# Designing a minibinder against a Chryseobacterium lipocalin-like protein

The surface covered by the binder was a helical stretch of the target together with neighbouring strands and loops, a mixture of hydrophobic, polar and charged side chains. The target was a lipocalin-like domain-containing protein from Chryseobacterium, possibly a single domain of it, and the binder was a helical protein of 66 residues.

Target sequence: MKNIFLCSGILICLSFSEFQKNEFLGNWNIIDSYNIEETGVKEIALHSMIKKKITEQRSQIIFTADSIMIKQNDIISDRSKVRDLRKINRDSLVFKFDDHIASFRLKNNRTGILTVDKKAVFHIEK

Starting binder: MSKKLQKALEEALTPESLEEFYRKMEEYAAGGKKSKSEVLDEMIEIMEANNVPVATLIKFAIYINQ

A model of the two together, with the target as the first chain:
């Protein structure tokens, strides 16, 4: 009876550790980038410049248990805390970072789609 | 506009380019004689001329779709 709270603490720690070792975590290469609602030539030009820079700077999106980061030229260039993380189903997360709402959907164990504010889309792969 | 984007632009652009960039952002939002596409192209030219890093371009792409 006295150790009921200790057992509860252990269960919470186990759940956190299991979450940290899931298929969403790690370094993801960006392979495509676009905006959902606009197909105009100039919006395409912006994302074309982004894709070129991604290759030139060897850029990645990195997910950890509590952060989303951008790595470029092998240096972490941007870092944000992940907040309000929820698993929608076995293949999808929703979370917040900075002033944004993001969803991350796995297509398989090596590829996924990150959507920010329901508009900016990034296809990513391990 | 987020503080992270403001800081990123201030770090990447010269003061003159930054002032021009902000004028273009206002023009883009308000509309006017130039189309949104033409104004966006001018902002892209400023960013190319200043060799803006990818992290800043991504933040801008997310912002401009708001």
């Amino acid at each position: 009876m006295k150790n009921i709270f200790l057992c509860s603490g252990i269960l919470i720690c186990l759940s956190f550790s299991e979450f940290q070792k899931n298929e969403f975590l790690g370094n993801w290469n960006i392979i495509d980038s676009y905006n959902i609602e606009e197909t105009g030539v100039k919006e395409i030009a912006l994302h074309s410049m982004i894709k070129k820079k991604i290759t030139e700077q060897r850029s990645q999106i990195i997910f950890t248990a509590d952060s989303i980061m951008i790595k470029q030229n092998d240096i972490i260039s941007d870092r944000s805390k992940v907040r309000d993380l929820r698993k929608i189903n076995r293949d999808s997360l929703v979370f917040k970072f900075d002033d944004h709402i993001a969803s991350f959907r796995l297509k398989n164990n090596r590829t996924g789609i990150l959507t920010v504010d329901k508009k900016a889309v990034f296809h990513i792969e391990k | 506009m987020s503080k992270k984007l403001q800081k990123a632009l201030e770090e990447a652009l010269t003061p003159e380019s930054l002032e021009e960039f902000y004028r273009k952002m206002e023009e883009y939002a308000a509309g006017g004689k130039k189309s949104k596409s033409e104004v966006l192209d001018e902002m892209i030219e400023i960013m190319e001329a200043n060799n803006v890093p990818v992290a800043t371009l991504i933040k801008f792409a997310i912002y401009i779709n708001q």

All structures and binding outcomes here were computed, and none was measured in the laboratory.

In the starting model, the binder's fourth helix made most of the contacts. Its Val54, Leu57 and Ile58 lay against target residues including Ile50, Ile54, Ile70 and Phe122, while the binder's Lys4 and Lys59 formed salt bridges with the target's Asp78. Each candidate was made by replacing binder residues in the incumbent, the best design so far, and was compared with it.

## Glu48Leu and Ile62Glu

With Glu48Leu and Ile62Glu, computed binding went down sharply. The binder's Glu48, in the third helix, had rested against the target's Met49, and Ile62, in the fourth, against its His100 and Val116. The candidate could not be placed reliably on the target, so its new contacts were unknown. A charge beside a valine may have been costly, since a carboxylate gives up water when buried, but neither replacement was tested alone. The starting design stayed the incumbent.

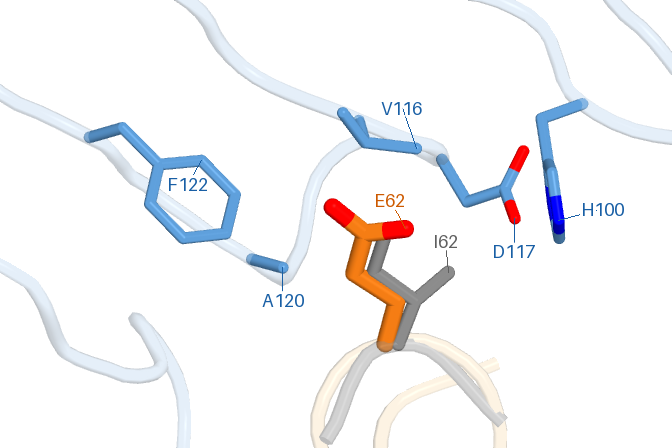
Ile62Glu laid onto the earlier pose near His100, Val116 and Phe122, with the old side chain gray, the new one orange and target residues blue. The close-ups each come from a single predicted structure, whose polar contacts are dashed; the discussion ignores those that don't recur across predictions.

## Lys4Asn and Asn65Tyr

Lys4Asn combined with Asn65Tyr gave a poorer predicted binder. In the first helix, Lys4 had formed salt bridges with the target's Asp78 and Asp98, which a neutral asparagine cannot do. At the end of the fourth helix, Asn65 had hydrogen-bonded to the target's Asn35 and, through its backbone, to Lys119. No dependable pose emerged, and either the lost charge or the bulky ring could have been responsible. Both replacements were dropped.

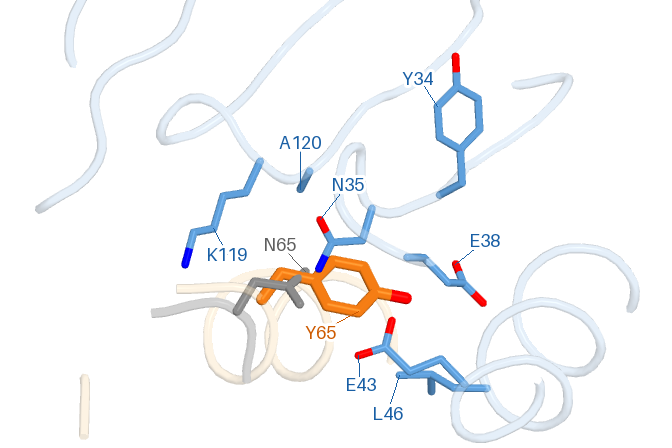
Asn65Tyr with the target's Asn35, Glu38 and Lys119.

## Phe60Tyr and Ile64Met

The fourth-helix replacements Phe60Tyr and Ile64Met sent computed binding up by a large margin. Tyr60 touched the target's Leu46, as phenylalanine had. Ile64 had only grazed that leucine, whereas the longer, flexible methionine lay against the target's Glu43, Leu46 and His47.

The pose also shifted. The binder's Met1 gained a backbone hydrogen bond to the target's Glu43, and its Leu5 reached the target's Leu46. The binder's Lys4 lost its bonds to the target's Arg79, Ser80 and Asp98 and paired with Asp99. Fuller coverage around Leu46 was a plausible reason for the gain, though neither replacement could be credited separately. This candidate became the incumbent.

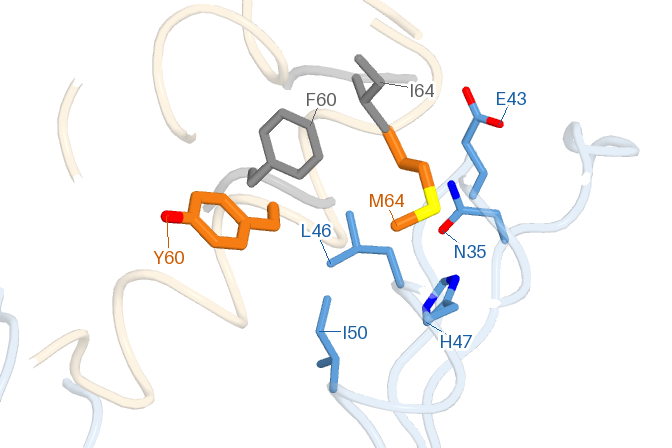
Ile64Met and Phe60Tyr with the target's Glu43, Leu46, His47 and Ile50.

## Ala29Gly

Ala29Gly left computed binding about where it had been. The alanine, in the second helix, had touched the target's Val41, and glycine made no lasting contact. Salt bridges from the binder's Lys4 to the target's Asp99 and from its Glu48 to the target's Lys53 also disappeared, suggesting that these contacts were individually dispensable. The incumbent kept its alanine.

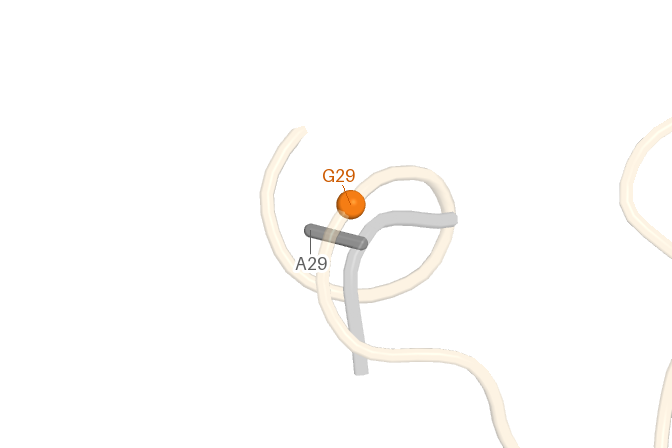
Ala29Gly, with the old binder laid onto the new pose and no target residue near enough to draw.

## Leu57Gln and Tyr60Phe

Pairing Leu57Gln with the reversal Tyr60Phe made a much poorer predicted binder. In the incumbent's fourth helix, Leu57 lay against the target's Ile50 and Lys53, and Tyr60 against its Leu46. The candidate's position was too uncertain to read contacts from. A polar amide would be expected to suit Ile50 less well than leucine did, but the loss of the tyrosine hydroxyl may also have mattered. Neither was kept.

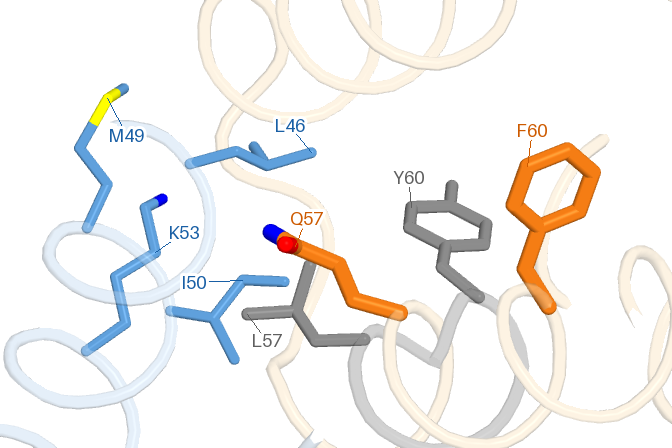
Leu57Gln and Tyr60Phe with the target's Leu46, Met49, Ile50 and Lys53.

## Asn65Arg

After Asn65Arg, computed binding went down steeply. Arginine still touched the target's Lys119, but the backbone hydrogen bond to that residue was gone, and a new contact between the binder's Leu57 and the target's Met49 did not make up for it. A long, positive side chain may have been awkward beside a lysine. The incumbent retained Asn65.

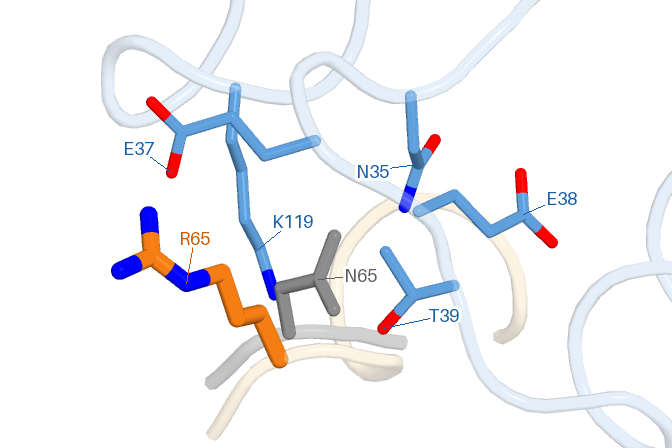
Asn65Arg with the target's Asn35, Glu37, Glu38 and Lys119.

## Ala55Asp and Asn65Ser

Ala55Asp together with Asn65Ser produced no real change in computed binding. Ala55, early in the fourth helix, had sat against the target's Ile70, Ser77 and Asp78. Aspartate kept the Ile70 contact and hydrogen-bonded to the target's Gln72 and Ser77, both good partners for a carboxylate. Ser65 touched the target's Asn35 and Lys119 but lacked the backbone bond to the lysine.

The pose moved, returning the binder's Lys4 to the target's Asp78, Arg79 and Ser80 and undoing the contacts that Met1, Lys4 and Leu5 had gained earlier. Gains and losses may have cancelled, and the incumbent stood.

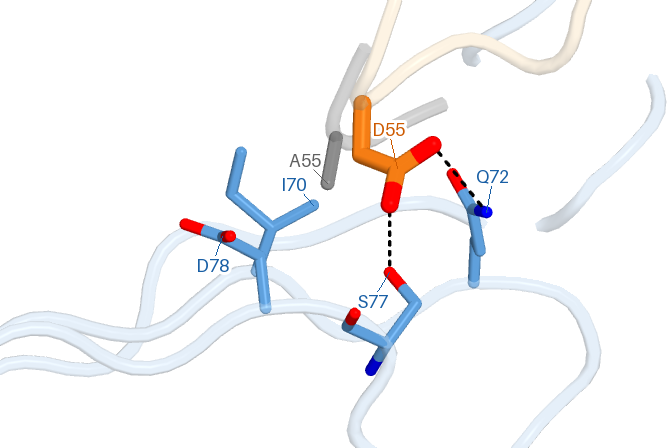
Ala55Asp with the target's Ile70, Gln72, Ser77 and Asp78.

## Glu26Thr and Ala55Ser

The candidate carrying Glu26Thr and Ala55Ser was about as good a predicted binder as the incumbent. Threonine gave up the salt bridge that Glu26 had made from the second helix to the target's Lys42. Ser55 stayed against the target's Ile70 and made a backbone hydrogen bond to its Gln72. The pose shifted, with the same exchange of contacts at the binder's N-terminus as in the previous candidate. The Lys42 salt bridge appeared expendable in this combination, but neither replacement was adopted.

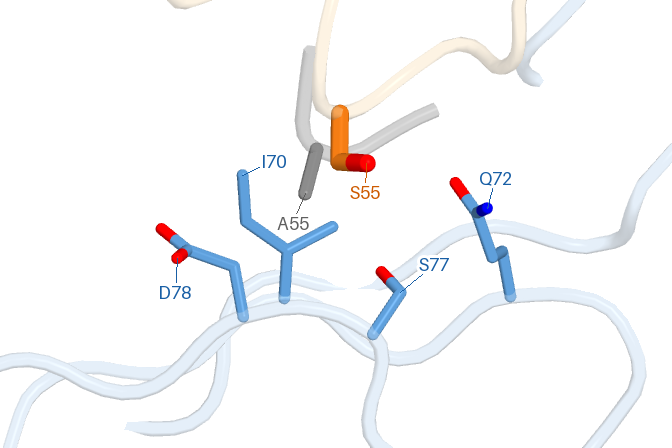
Ala55Ser with the target's Ile70, Gln72, Ser77 and Asp78.

## Leu57Tyr

Leu57Tyr was a poorer predicted binder. The ring kept the contact with the target's Lys53 but met Met49 in place of Ile50, and the binder's nearby Ala55 came away from the target's Ile70 and Asp78. Tyrosine may have been too bulky to let the fourth helix sit closely. A preference for a medium-sized aliphatic side chain would also fit the earlier candidate containing glutamine. Leu57 stayed.

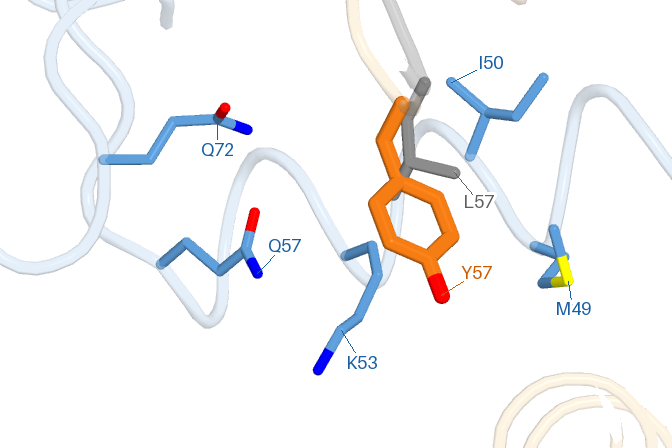
Leu57Tyr with the target's Met49, Ile50 and Lys53.

## Asn65Ser

With Asn65Ser on its own, computed binding went down a long way. The contacts did not explain this: serine preserved both the contact and the backbone hydrogen bond with the target's Lys119, and the pose shift that sent the binder's Lys4 back to the target's Asp78 had occurred before without penalty. The comparison was still informative. Since the same replacement had cost nothing alongside Ala55Asp, the aspartate may have compensated for it there. The incumbent was unchanged.

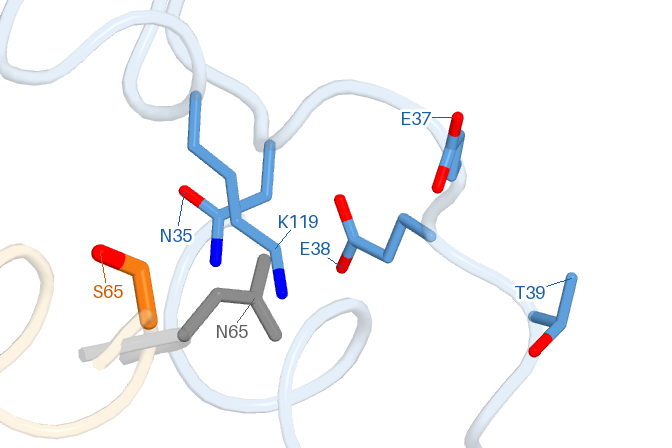
Asn65Ser with the target's Asn35, Glu37, Glu38 and Lys119.

## Leu40Glu

Leu40Glu, in the third helix, made a better predicted binder. Leucine had leaned on the target's Ser48, Met49 and Lys52. Glutamate remained against Ser48 and Lys52, adding a hydrogen bond to the serine and a salt bridge to the lysine. The binder's Ser37 also gained a backbone hydrogen bond to that lysine, while its Ala55 lost touch with the target's Ser77. This part of the target helix offered polar partners that leucine could not use, which probably explained the gain. Glu40 was carried into the new incumbent.

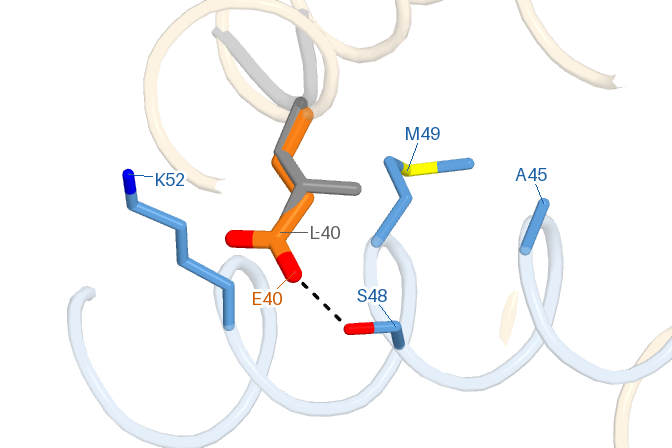
Leu40Glu with the target's Ser48, Met49 and Lys52.

## Glu26Gln and Glu40Ser

When Glu26Gln and Glu40Ser were made together, computed binding went down heavily. They removed the charges that had paired with the target's Lys42 and Lys52, respectively, and no trustworthy pose was found. Because Glu26 had been replaced before without a net loss, suspicion fell more on the short serine at position 40, although the pair could not be separated. Both glutamates were retained.

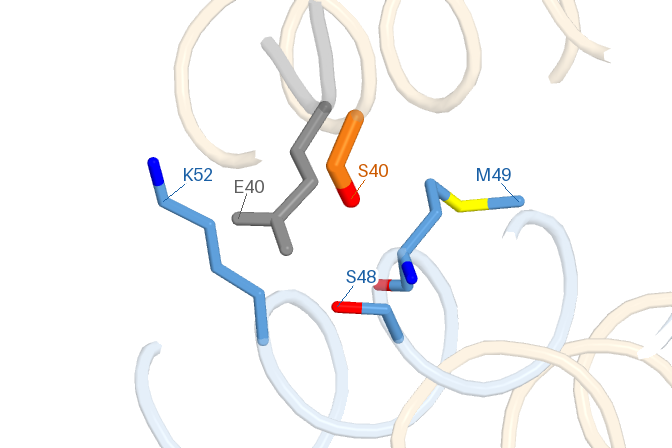
Glu40Ser laid onto the earlier pose beside the target's Ser48, Met49 and Lys52.

## Met25Tyr

The second-helix replacement Met25Tyr yielded a far poorer predicted binder. Methionine had fitted against the target's Lys42 and Ala45, whereas tyrosine touched Lys42 and Leu46. The binder also lost Met1's backbone bond to the target's Glu43, Glu26's contact with its Lys42 and Glu40's salt bridge with its Lys52. Such scattered losses suggested that the rigid ring disturbed the fit along the target helix. The candidate was discarded.

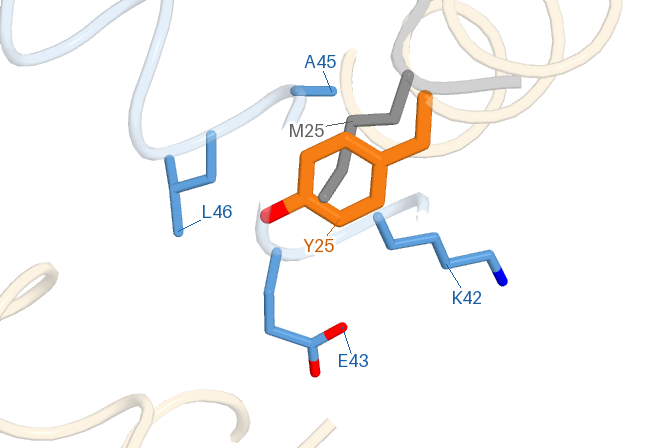
Met25Tyr with the target's Lys42, Ala45 and Leu46.

## Ala61Ile

Computed with Ala61Ile, binding went up. From the middle of the fourth helix, alanine had reached only the target's Ile50, while isoleucine also met His47 and Phe122. Its neighbours gained contacts too, the binder's Ile58 with the target's Ile54 and its Tyr60 with the target's Leu46 and Ile50. The larger hydrophobic side chain seemed to fill spare room between the target's helix and strand. Although the binder's Glu40 lost its salt bridge to the target's Lys52, this candidate took over as incumbent.

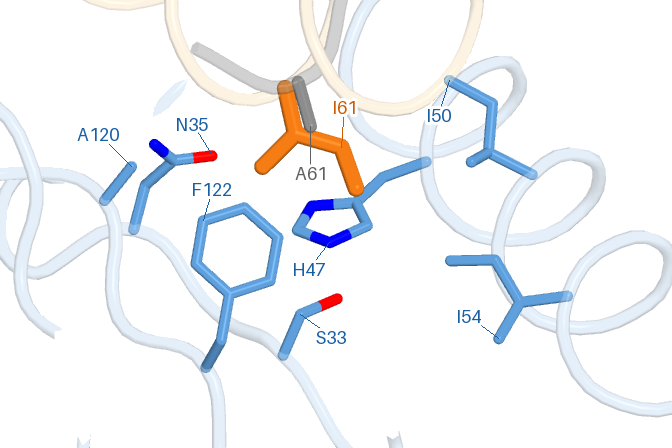
Ala61Ile with the target's His47, Ile50, Ile54 and Phe122.

## Leu5Phe and Met25Gly

Leu5Phe plus Met25Gly drove computed binding down markedly. In the first helix, Phe5 touched the target's Glu43 as well as the Leu46 that leucine had covered. Gly25 made only glancing contact with the target's Ala45 and none with Lys42. The binder's Tyr60 and Met64 also parted from the target's Ile50 and Asn35, respectively. Glycine removes packing surface and tends to destabilize helices, but this pair alone could not show which replacement was at fault. Neither was carried forward.

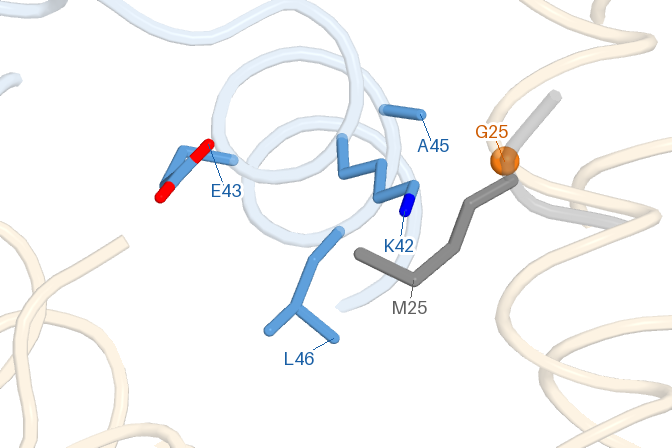
Met25Gly with the target's Lys42, Glu43, Ala45 and Leu46.

## Leu5Phe

By itself, Leu5Phe gave a much poorer predicted binder, so it was enough for a large drop without the glycine. Phenylalanine still touched the target's Leu46, but the binder's Met1, Met25 and Tyr60 lost their contacts with the target's Lys42, Ala45 and Leu46, respectively. The ring probably crowded a spot where several binder helices converged. The incumbent kept Leu5.

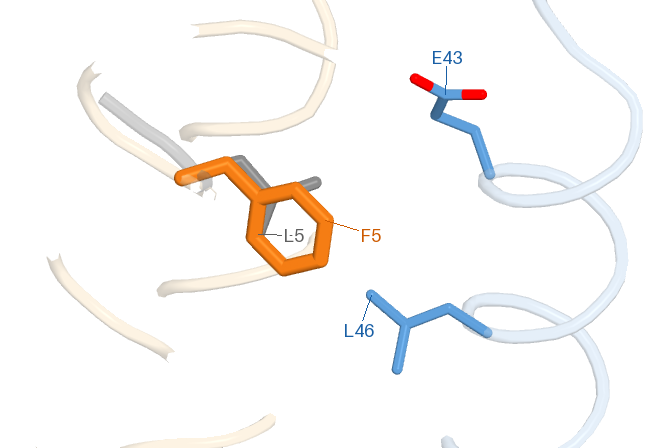
Leu5Phe with the target's Glu43 and Leu46.

## Ser37Lys

Ser37Lys had little effect on computed binding. Serine, in the third helix, had hydrogen-bonded to the target's Lys52 through both backbone and side chain, whereas the new lysine scarcely reached it. Those bonds apparently contributed little, perhaps because water could substitute for them. Ser37 remained in the incumbent.

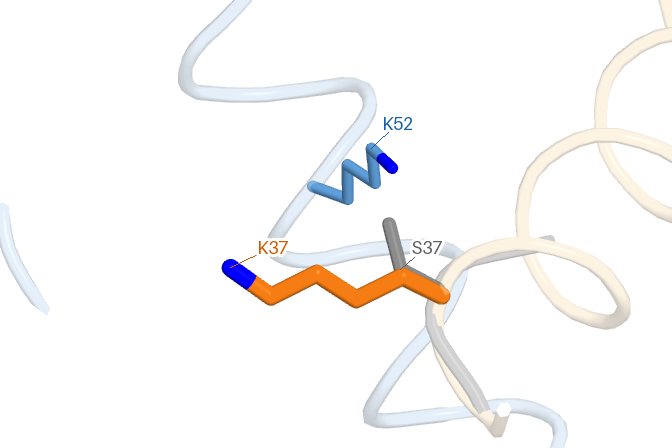
Ser37Lys with the target's Lys52.

## Ala29Val and Met64Lys

With Ala29Val and Met64Lys, computed binding went down. Valine touched the target's Val41, as alanine had. Lys64 stayed near the target's Asn35 and His47 but left Glu43 and Leu46, reaching Thr39 and hydrogen-bonding to the backbone of Glu38.

The binder's Ile61 lost the target's His47 and gained Tyr34, while its Ile62 gained Ala120. Salt bridges from the binder's Lys4 and Lys59 to the target's Asp99 and Asp78 broke. Uncovering Leu46 was a plausible cause of the decline, though the valine could not be ruled out. The incumbent stood.

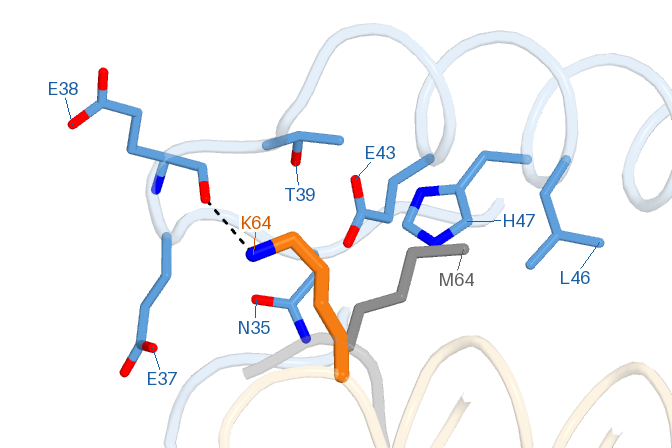
Met64Lys with the target's Asn35, Glu38, Thr39, Leu46 and His47.

## What this target wants from a binder

The best design overall carried Leu40Glu, Phe60Tyr, Ala61Ile and Ile64Met. It was a far better predicted binder than the start, and its interface was modelled with confidence.

Final binder: MSKKLQKALEEALTPESLEEFYRKMEEYAAGGKKSKSEVEDEMIEIMEANNVPVATLIKYIIYMNQ

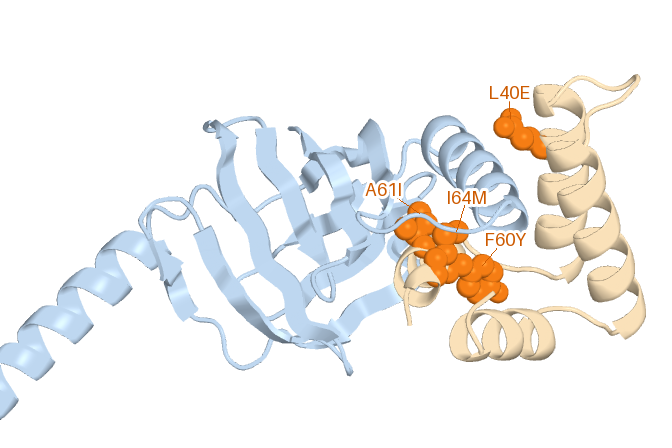
The whole final complex, with the target pale blue, the binder pale orange and the side chains that differ from the start as orange spheres.

The predictions favored a closely fitted hydrophobic face on the binder's fourth helix. Leucine at 57 and isoleucine at 61 covered the target's Ile50, with Ile61 extending to His47 and Phe122. Tyr60 and Met64, favored as a pair, covered the target's Leu46. The binder's Val54, Ile58 and Ile62 continued this face over the target's strands, though their individual contributions were not tested. From the other helices, Leu5 and Met25 were preferred to aromatic rings against the target's Leu46 and Ala45.

Around that face, the predictions favored particular polar residues: glutamate at binder position 40, beside the target's Ser48 and Lys52, and asparagine at 65, beside its Asn35 and Lys119. The final model kept Glu40's hydrogen bond to the serine without the salt bridge to the lysine. Binder positions 29 and 37 tolerated glycine and lysine, respectively, and position 55 accepted serine or aspartate in the combinations tried.

The predictions argued against aromatic side chains at binder positions 5, 25 and 57, and against arginine or a lone change to serine at 65. Charged or polar residues at 57, 62 and 64 also looked unfavorable, although that evidence came only from paired replacements.